# Fitting a minibinder to a RelE/ParE toxin

A tyrosine lying between charged and hydrophobic stretches of a helix marks the site on our target, a type II toxin-antitoxin system RelE/ParE family toxin from Pseudomonadota. All structures and binding effects here are computed, not observed.

Target: MKIYLAKTFARWARKERLAKEDLCRAAREIGDGLVDARLGGLLVKKRIARTGGGKSGGYRTIVMFRAGERMVFLYGFPKNAQSNLSPRELEAYLALAKIFDGFSEKDMARLGAEKELTEVVCDEC

Starting binder, our first running best: MTIDELIKEVGKKNEPLADMLKIVYIAFEKDGGKGVIDYEKVPEKDREDLLKIIKVFQEKLEEQ

Structure prediction before any mutation:
């Protein structure tokens, strides 16, 4: 399974100093079916816990996930913020995710070259 | 409004949504990158969904 970060997520993660280990753990948990909410279609909401974080620690993310195929972290927001997608926004995300799911490996490589996606290599045990 | 302009305007208020639009646009843009989607590249099953997405974003901008 390949893991990607959308451009805005990658910038946000850098600013928040999100550890790669925490991101990779969240990816494994999503792959095991451990998500915080299913938003419909390929979209899930996932909390990323910080190592050593307390009650107010962690991040919330929106992730496109297809079992055995691809995972794309779309955006994240602080632990104390709420992201309520309007019905129209959610509809747009779901439709875009469906279209994105149909992309070839050539499409994915082009998106990487354009810097719209960044692949994350996680250590697998 | 070109797709490039739409992406820029959406990005002022919702950068992650603009990222998703950009991703789809890059995949289906006309050769030469003229800010226009080549609907011949879009699988027929996805054309209606894509047009609906574009309409949703245009309506959102008009409401603000």
């Amino acid at each position: 399974m390949k893991i990607y970060l959308a451009k805005t997520f990658a910038r946000w993660a850098r600013k928040e100093r999100l550890a790669k280990e925490d991101l990779c753990r969240a990816a494994r948990e999503i792959g095991d079916g451990l998500v915080d909410a299913r938003l419909g279609g390929l979209l899930v909401k996932k909390r990323i816990a910080r190592t050593g974080g307390g009650k107010s620690g962690g991040y919330r993310t929106i992730v496109m996930f297809r079992a055995g195929e691809r995972m794309v972290f779309l955006y994240g927001f602080p632990k104390n913020a709420q992201s309520n997608l309007s019905p129209r926004e959610l509809e747009a995300y779901l439709a875009l995710a469906k279209i994105f799911d149909g992309f070839s490996e050539k499409d994915m490589a082009r998106l990487g070259a354009e810097k719209e996606l960044t692949e994350v290599v996680c250590d697998e045990c | 409004m070109t797709i490039d302009e739409l992406i820029k305007e959406v990005g002022k208020k919702n950068e992650p949504l603009a990222d998703m639009l950009k991703i789809v646009y890059i995949a289906f843009e006309k050769d030469g990158g003229k800010g226009v989607i080549d609907y011949e590249k879009v699988p027929e099953k996805d054309r209606e969904d894509l047009l609906k997405i574009i309409k949703v974003f245009q309506e959102k901008l008009e409401e603000q």

## P16H+D19L+F28G

Problem: Binder P16 touches target T8 and Y75, D19 hydrogen-bonds to T8, and F28 meets I99 and F103. Does P16H+D19L+F28G hurt binding?

Solution: Yes, predicted binding falls sharply. No reliable pose emerges, but losing hydrogen bonds and an aromatic ring may contribute.

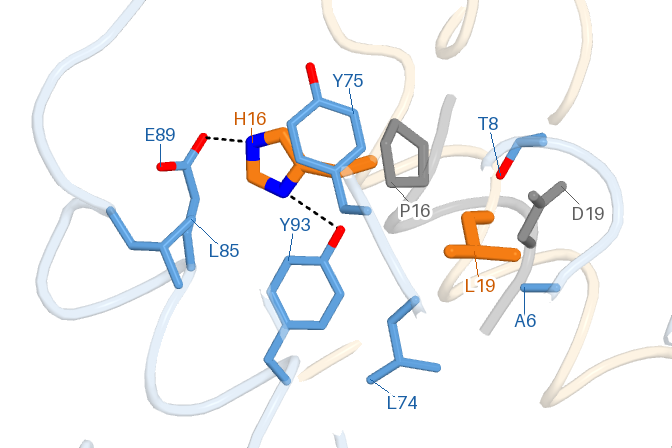
P16H+D19L near target T8 and Y75, with old side chains gray, new ones orange and target residues blue. The close-ups each come from a single predicted structure, whose polar contacts are dashed; the text goes by what most predictions agree on, which may be fewer bonds.

## E15R+L17P+E59D

Problem: Binder E15 and E59 pair with target R11 and R88, while L17 contacts Y93. How does E15R+L17P+E59D change affinity?

Solution: Predicted affinity drops steeply, and placement is uncertain. Arginine may repel target R11, and proline may distort the binder's helix.

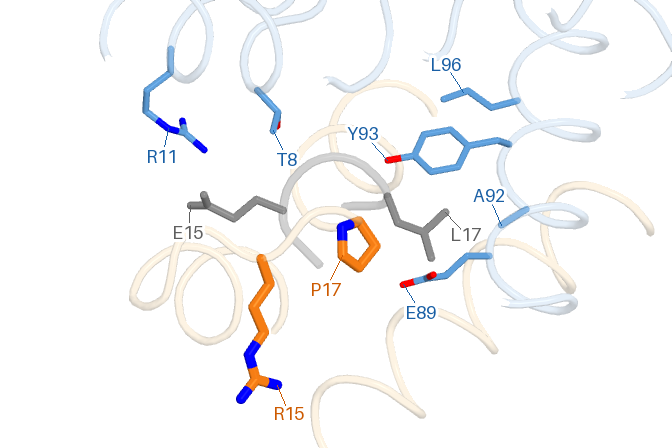
L17P+E15R near target R11 and Y93.

## P16H+V24Y

Problem: Binder P16 rests on target T8 and Y75, and V24 on L96 and I99. What happens with P16H+V24Y?

Solution: Modelled binding deteriorates greatly. The contacts are unresolved, though either larger ring could crowd the interface.

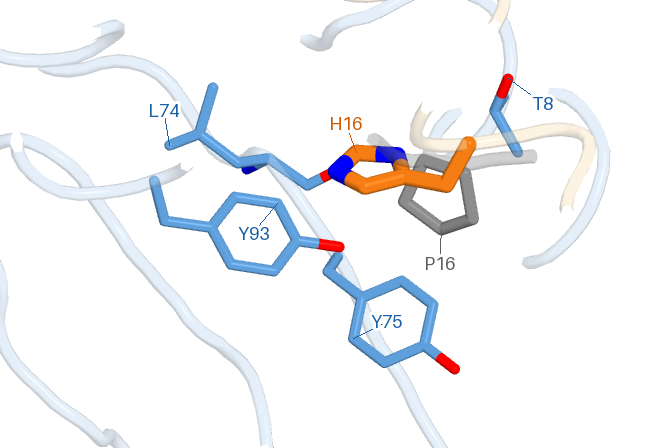
P16H near target T8 and Y75.

## P16V+M20T+V24A

Problem: Binder M20 touches target L74, Y93 and L96, between P16 on Y75 and V24 on I99. What would you anticipate from P16V+M20T+V24A?

Solution: A predicted decline, without a dependable pose. Shrinking binder positions 20 and 24 plausibly sacrifices hydrophobic packing.

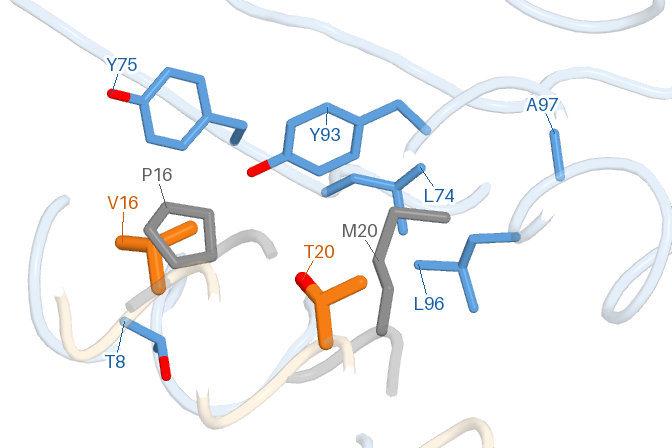
P16V+M20T near target Y75, Y93 and L96.

## M20F+I53Y+K60R

Problem: Binder M20 and I53 share target L96, and K60 pairs with E89. Before I order M20F+I53Y+K60R, does it hurt binding?

Solution: Yes, binding is expected to suffer. The arrangement is unclear, but the aromatics may fit poorly around target L96.

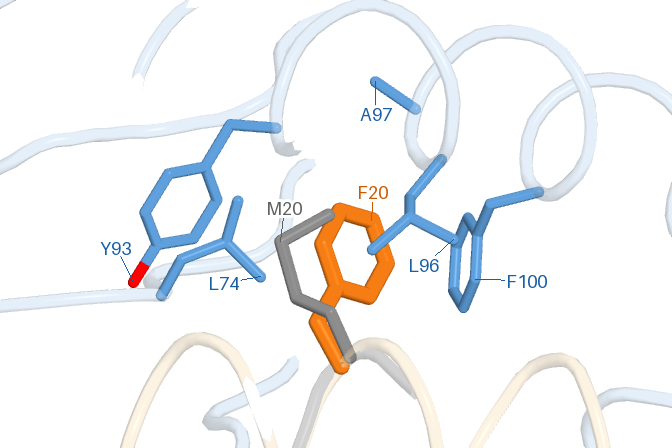
M20F near target Y93 and L96.

## D19E+I26Q+F57Y

Problem: Binder D19 hydrogen-bonds to target T8, I26 contacts R110, L111, E114 and E116, and F57 touches A92. Does D19E+I26Q+F57Y bind more poorly, as my colleague thinks?

Solution: Yes, the prediction agrees. No trustworthy pose explains it, although polar glutamine may suit target L111 less than isoleucine does.

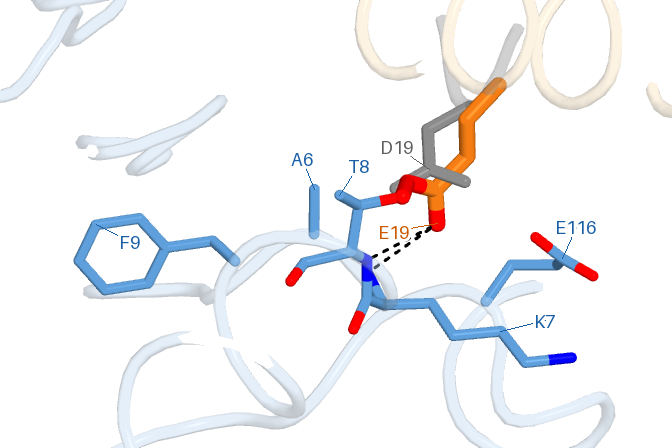
D19E near target K7 and T8.

## E15H+M20F+E59D

Problem: Binder E15 and E59 form salt bridges with target R11 and R88, and M20 lies against Y93. Does E15H+M20F+E59D hurt binding?

Solution: Yes, computed binding weakens, with no settled pose. Removing one acid and shortening another could compromise both bridges.

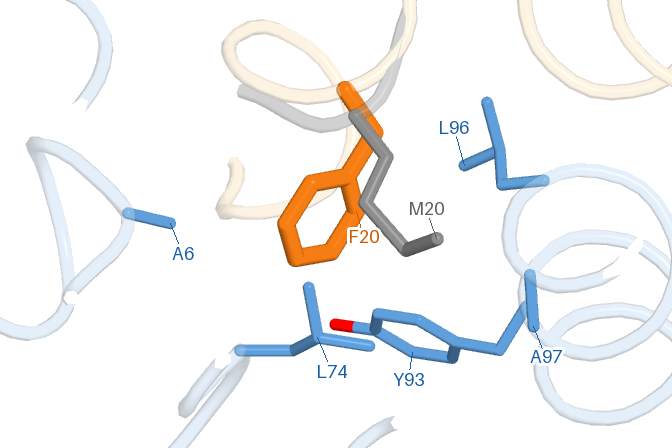
M20F near target L74 and Y93.

## M20I+V56I

Problem: Binder M20 contacts target L74, Y93 and L96, while V56 only grazes R88. How does M20I+V56I change affinity?

Solution: Predicted affinity rises greatly, making this mutant the running best. Binder I20 sits on target A92, Y93 and L96, I56 reaches R88, E91 and A92, and L17 shifts from Y93 to E89. The isoleucines seem to grip one target helix from both binder helices, though neither mutation can be credited alone.

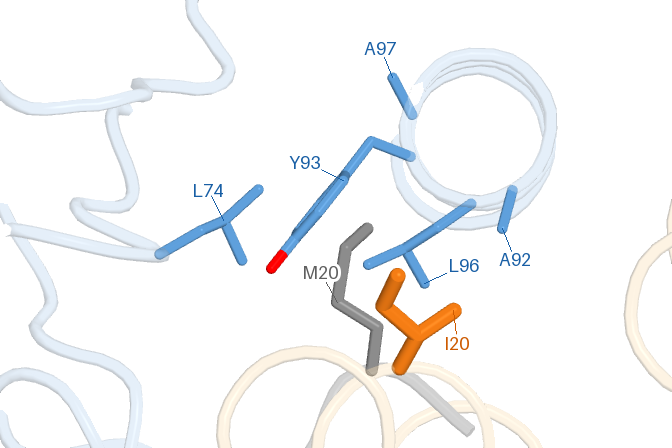
M20I near target A92, Y93 and L96.

## P16V+D19E+I23R

Problem: Binder P16 and D19 contact target T8, while I23 nestles against L96, F103, L111 and E116. What happens with P16V+D19E+I23R?

Solution: Modelled binding deteriorates severely, leaving the pose uncertain. Arginine's charge is probably costly among mostly hydrophobic neighbours.

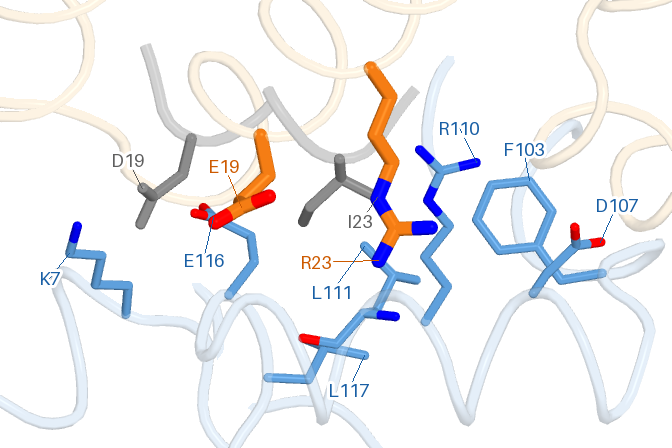
I23R+D19E laid onto the earlier pose, near target K7, F103 and L111.

## N14S+D46Q+D49P

Problem: Binder N14 hydrogen-bonds to target E89, D46 touches I99, and D49 pairs with K98. What would you anticipate from N14S+D46Q+D49P?

Solution: A predicted improvement, and a new running best. Binder S14 keeps the bond, Q46 hydrogen-bonds to target I99's backbone and touches G102, and P49 rests on A95, K98 and I99. Binder P16 also moves from target T8 onto L85, E89 and Y93. Together these gains may outweigh the lost salt bridge.

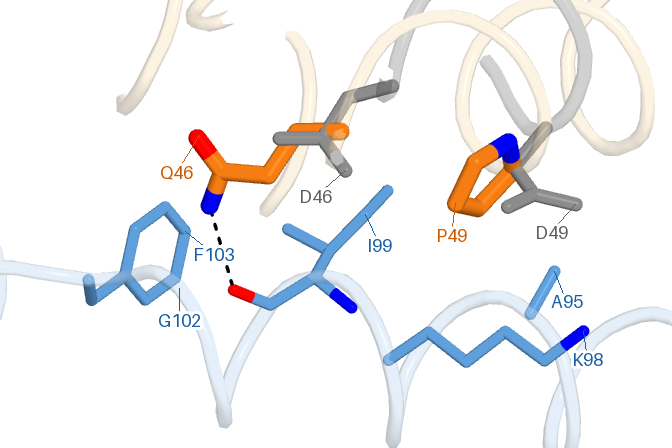
D49P+D46Q near target K98, I99 and G102.

## P16V+Q46L+Q58K

Problem: Binder P16 touches target Y75, L85, E89 and Y93, Q46 bonds to I99's backbone, and Q58 has no steady partner. Before I order P16V+Q46L+Q58K, does it hurt?

Solution: No, it is predicted to be essentially neutral, so the running best stands. Binder V16 keeps proline's partners, K58 stays free, and L46 lies against target I99 and G102, perhaps replacing the hydrogen bond with packing.

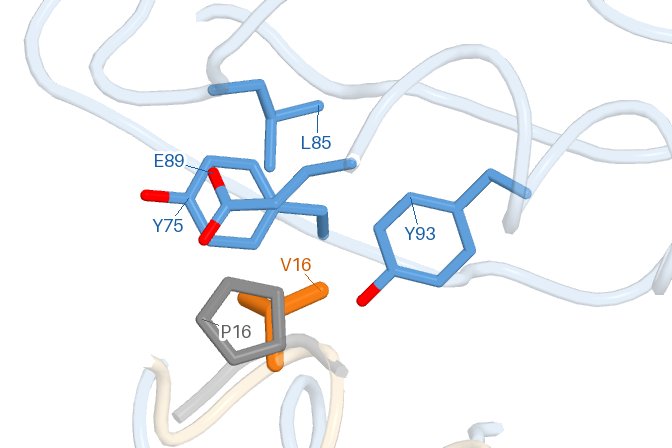
P16V near target Y75 and L85.

## K41D+P49W+I56D

Problem: Binder K41 lacks a steady contact, P49 covers target A95, K98 and I99, and I56 meets R88, E91 and A92. My colleague expects K41D+P49W+I56D to bind more poorly. Do you?

Solution: Yes, predicted binding is far weaker, with no reliable placement. Tryptophan may be too bulky, and aspartate could repel target E91.

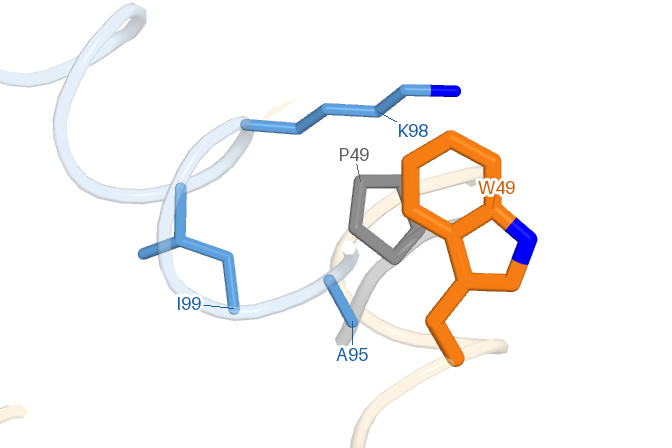
P49W near target A95, K98 and I99.

## P16V+G35N+L50V

Problem: Binder P16 contacts target Y75 and Y93, G35 has no steady partner, and L50 brushes I99. Does P16V+G35N+L50V hurt binding?

Solution: Yes, computed binding weakens. Binder V16 retains its contacts, N35 stays free, and V50 rests on target I99, so the contacts leave the loss unexplained.

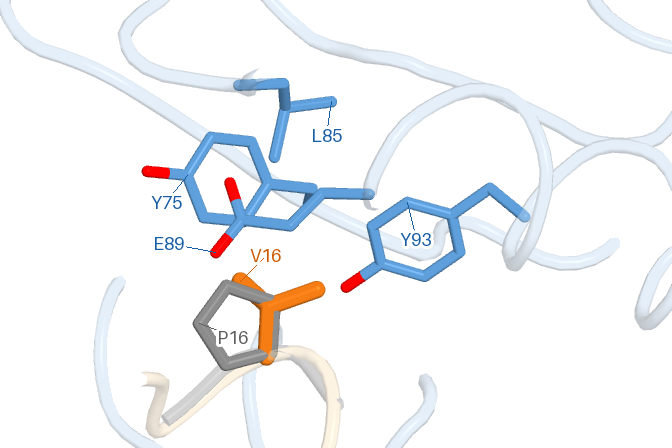
P16V near target E89 and Y93.

## I20K+K52E+I56K

Problem: Binder I20 and I56 flank target A92, and K52 pairs with E91. How does I20K+K52E+I56K change affinity?

Solution: Predicted affinity falls sharply. Binder K20 hydrogen-bonds to target T8 and L74's backbone, K56 takes over the E91 bridge, and E52 skims A95. Both lysines leave target A92, suggesting that polar bonds cannot replace this hydrophobic grip.

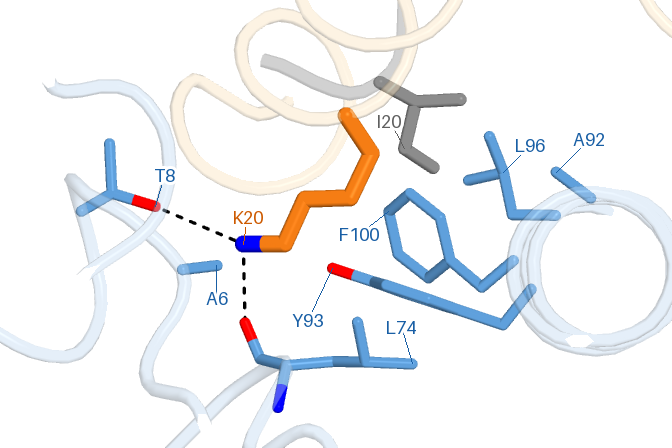
I20K near target T8, L74 and A92.

## P16V+P49D+L51R

Problem: Binder P16 meets target Y75 and Y93, P49 touches A95, K98 and I99, and L51 makes no lasting contact. What happens with P16V+P49D+L51R?

Solution: Modelled binding deteriorates. Binder V16 and D49 keep the same neighbours and R51 gains none, so the contacts offer no clear cause.

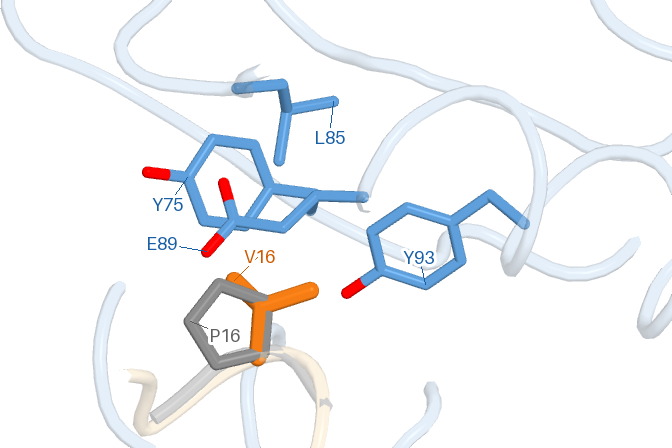
P16V near target Y75 and Y93.

## Q46L+P49F+E63A

Problem: Binder Q46 and P49 both contact target I99, while E63 has no steady partner. What would you anticipate from Q46L+P49F+E63A?

Solution: A large predicted decline, with an unresolved pose. Since an earlier mutant tolerates Q46L, bulk at binder position 49 is the likelier cause.

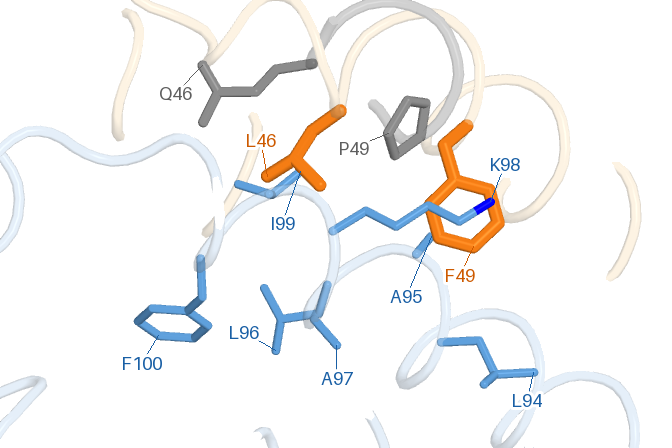
P49F+Q46L laid onto the earlier pose, near target A95, K98 and I99.

## P16V+D19E+A27M

Problem: Binder P16 touches target Y75 and Y93, D19 hydrogen-bonds to T8, and A27 meets only F103. Before I order P16V+D19E+A27M, does it hurt?

Solution: No, it is predicted to help and becomes the running best. Binder V16 keeps its partners, E19 adds hydrogen bonds to the backbone of target K7 and T8, and M27 spans F103, D107, R110 and L111. Longer reach at either of the last two positions could explain the gain.

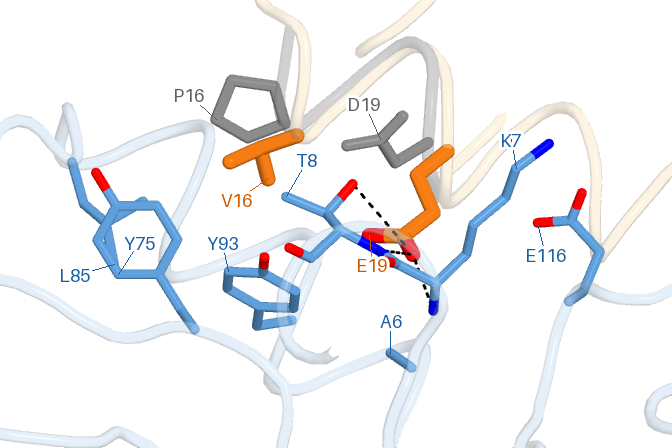
P16V+D19E near target K7, T8 and Y75.

## I23R+E62A

Problem: Binder I23 lies against target L96, F100, L111 and E116, while E62 makes no steady contact. Does I23R+E62A bind more poorly, as my colleague suspects?

Solution: Yes, computed binding is weaker. Binder R23 forms a salt bridge with target E116 but abandons the hydrophobic residues and approaches positive K7 and R11, probably a poor trade. Binder E19 also loses its bonds to the target backbone.

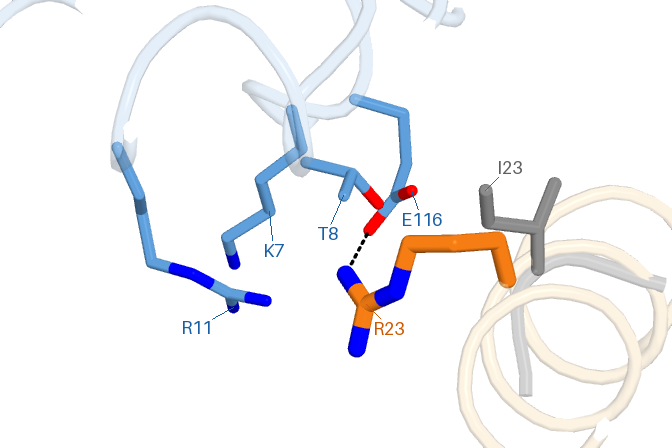
I23R near target K7, R11 and E116, with the old binder laid onto the new pose.

## I23R+L50V+K52E

Problem: Binder I23 contacts target L96, F100 and L111, while L50 and K52 graze I99 and E91, respectively. Does I23R+L50V+K52E hurt binding?

Solution: Yes, predicted binding drops steeply. Binder V50 and E52 touch target I99 and A95, but R23 again trades hydrophobic partners for charged ones, which likely explains part of the loss.

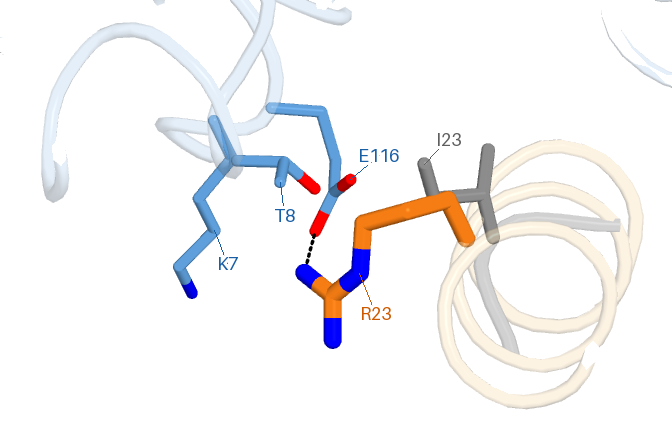
I23R near target K7 and E116, with the old binder laid onto the new pose.

## What the target wants

The best design carries M20I+V56I, N14S+D46Q+D49P and P16V+D19E+A27M. It has a confidently modelled interface and is predicted to bind far better than the start.

Final binder: MTIDELIKEVGKKSEVLAEILKIVYIMFEKDGGKGVIDYEKVPEKQREPLLKIIKIFQEKLEEQ

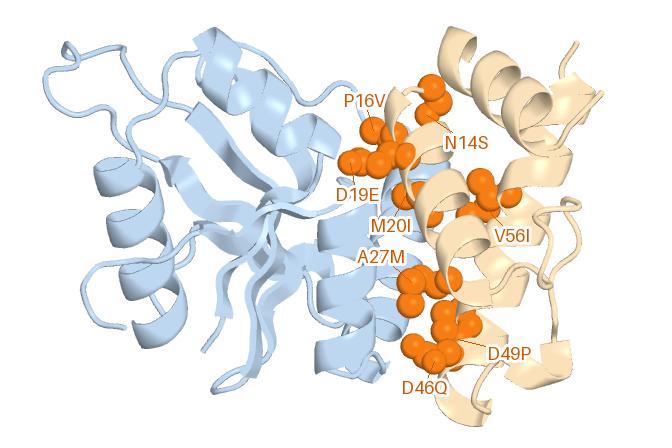
The final complex, target pale blue and binder pale orange, with side chains that differ from the start as orange spheres.

The predictions favor a hydrophobic centre: binder I20 and I56 around target A92, I23 against L96, F100 and L111, I26 and M27 on L111, and F28 on I99 and F103. Compact side chains suit binder position 16, where proline or valine serves, and position 49, where proline fares best.

At the rim, the favored design uses polar contacts: binder S14 to target E89, E15 to R11, E59 to R88, and E19 and Q46 to the target backbone, although the Q46 bond appears replaceable.

The predictions disfavor charges at binder positions 20, 23 and 56, aromatic rings at 16, 20 and 49, and proline at 17. Because every mutant combines mutations, each of these preferences remains an inference.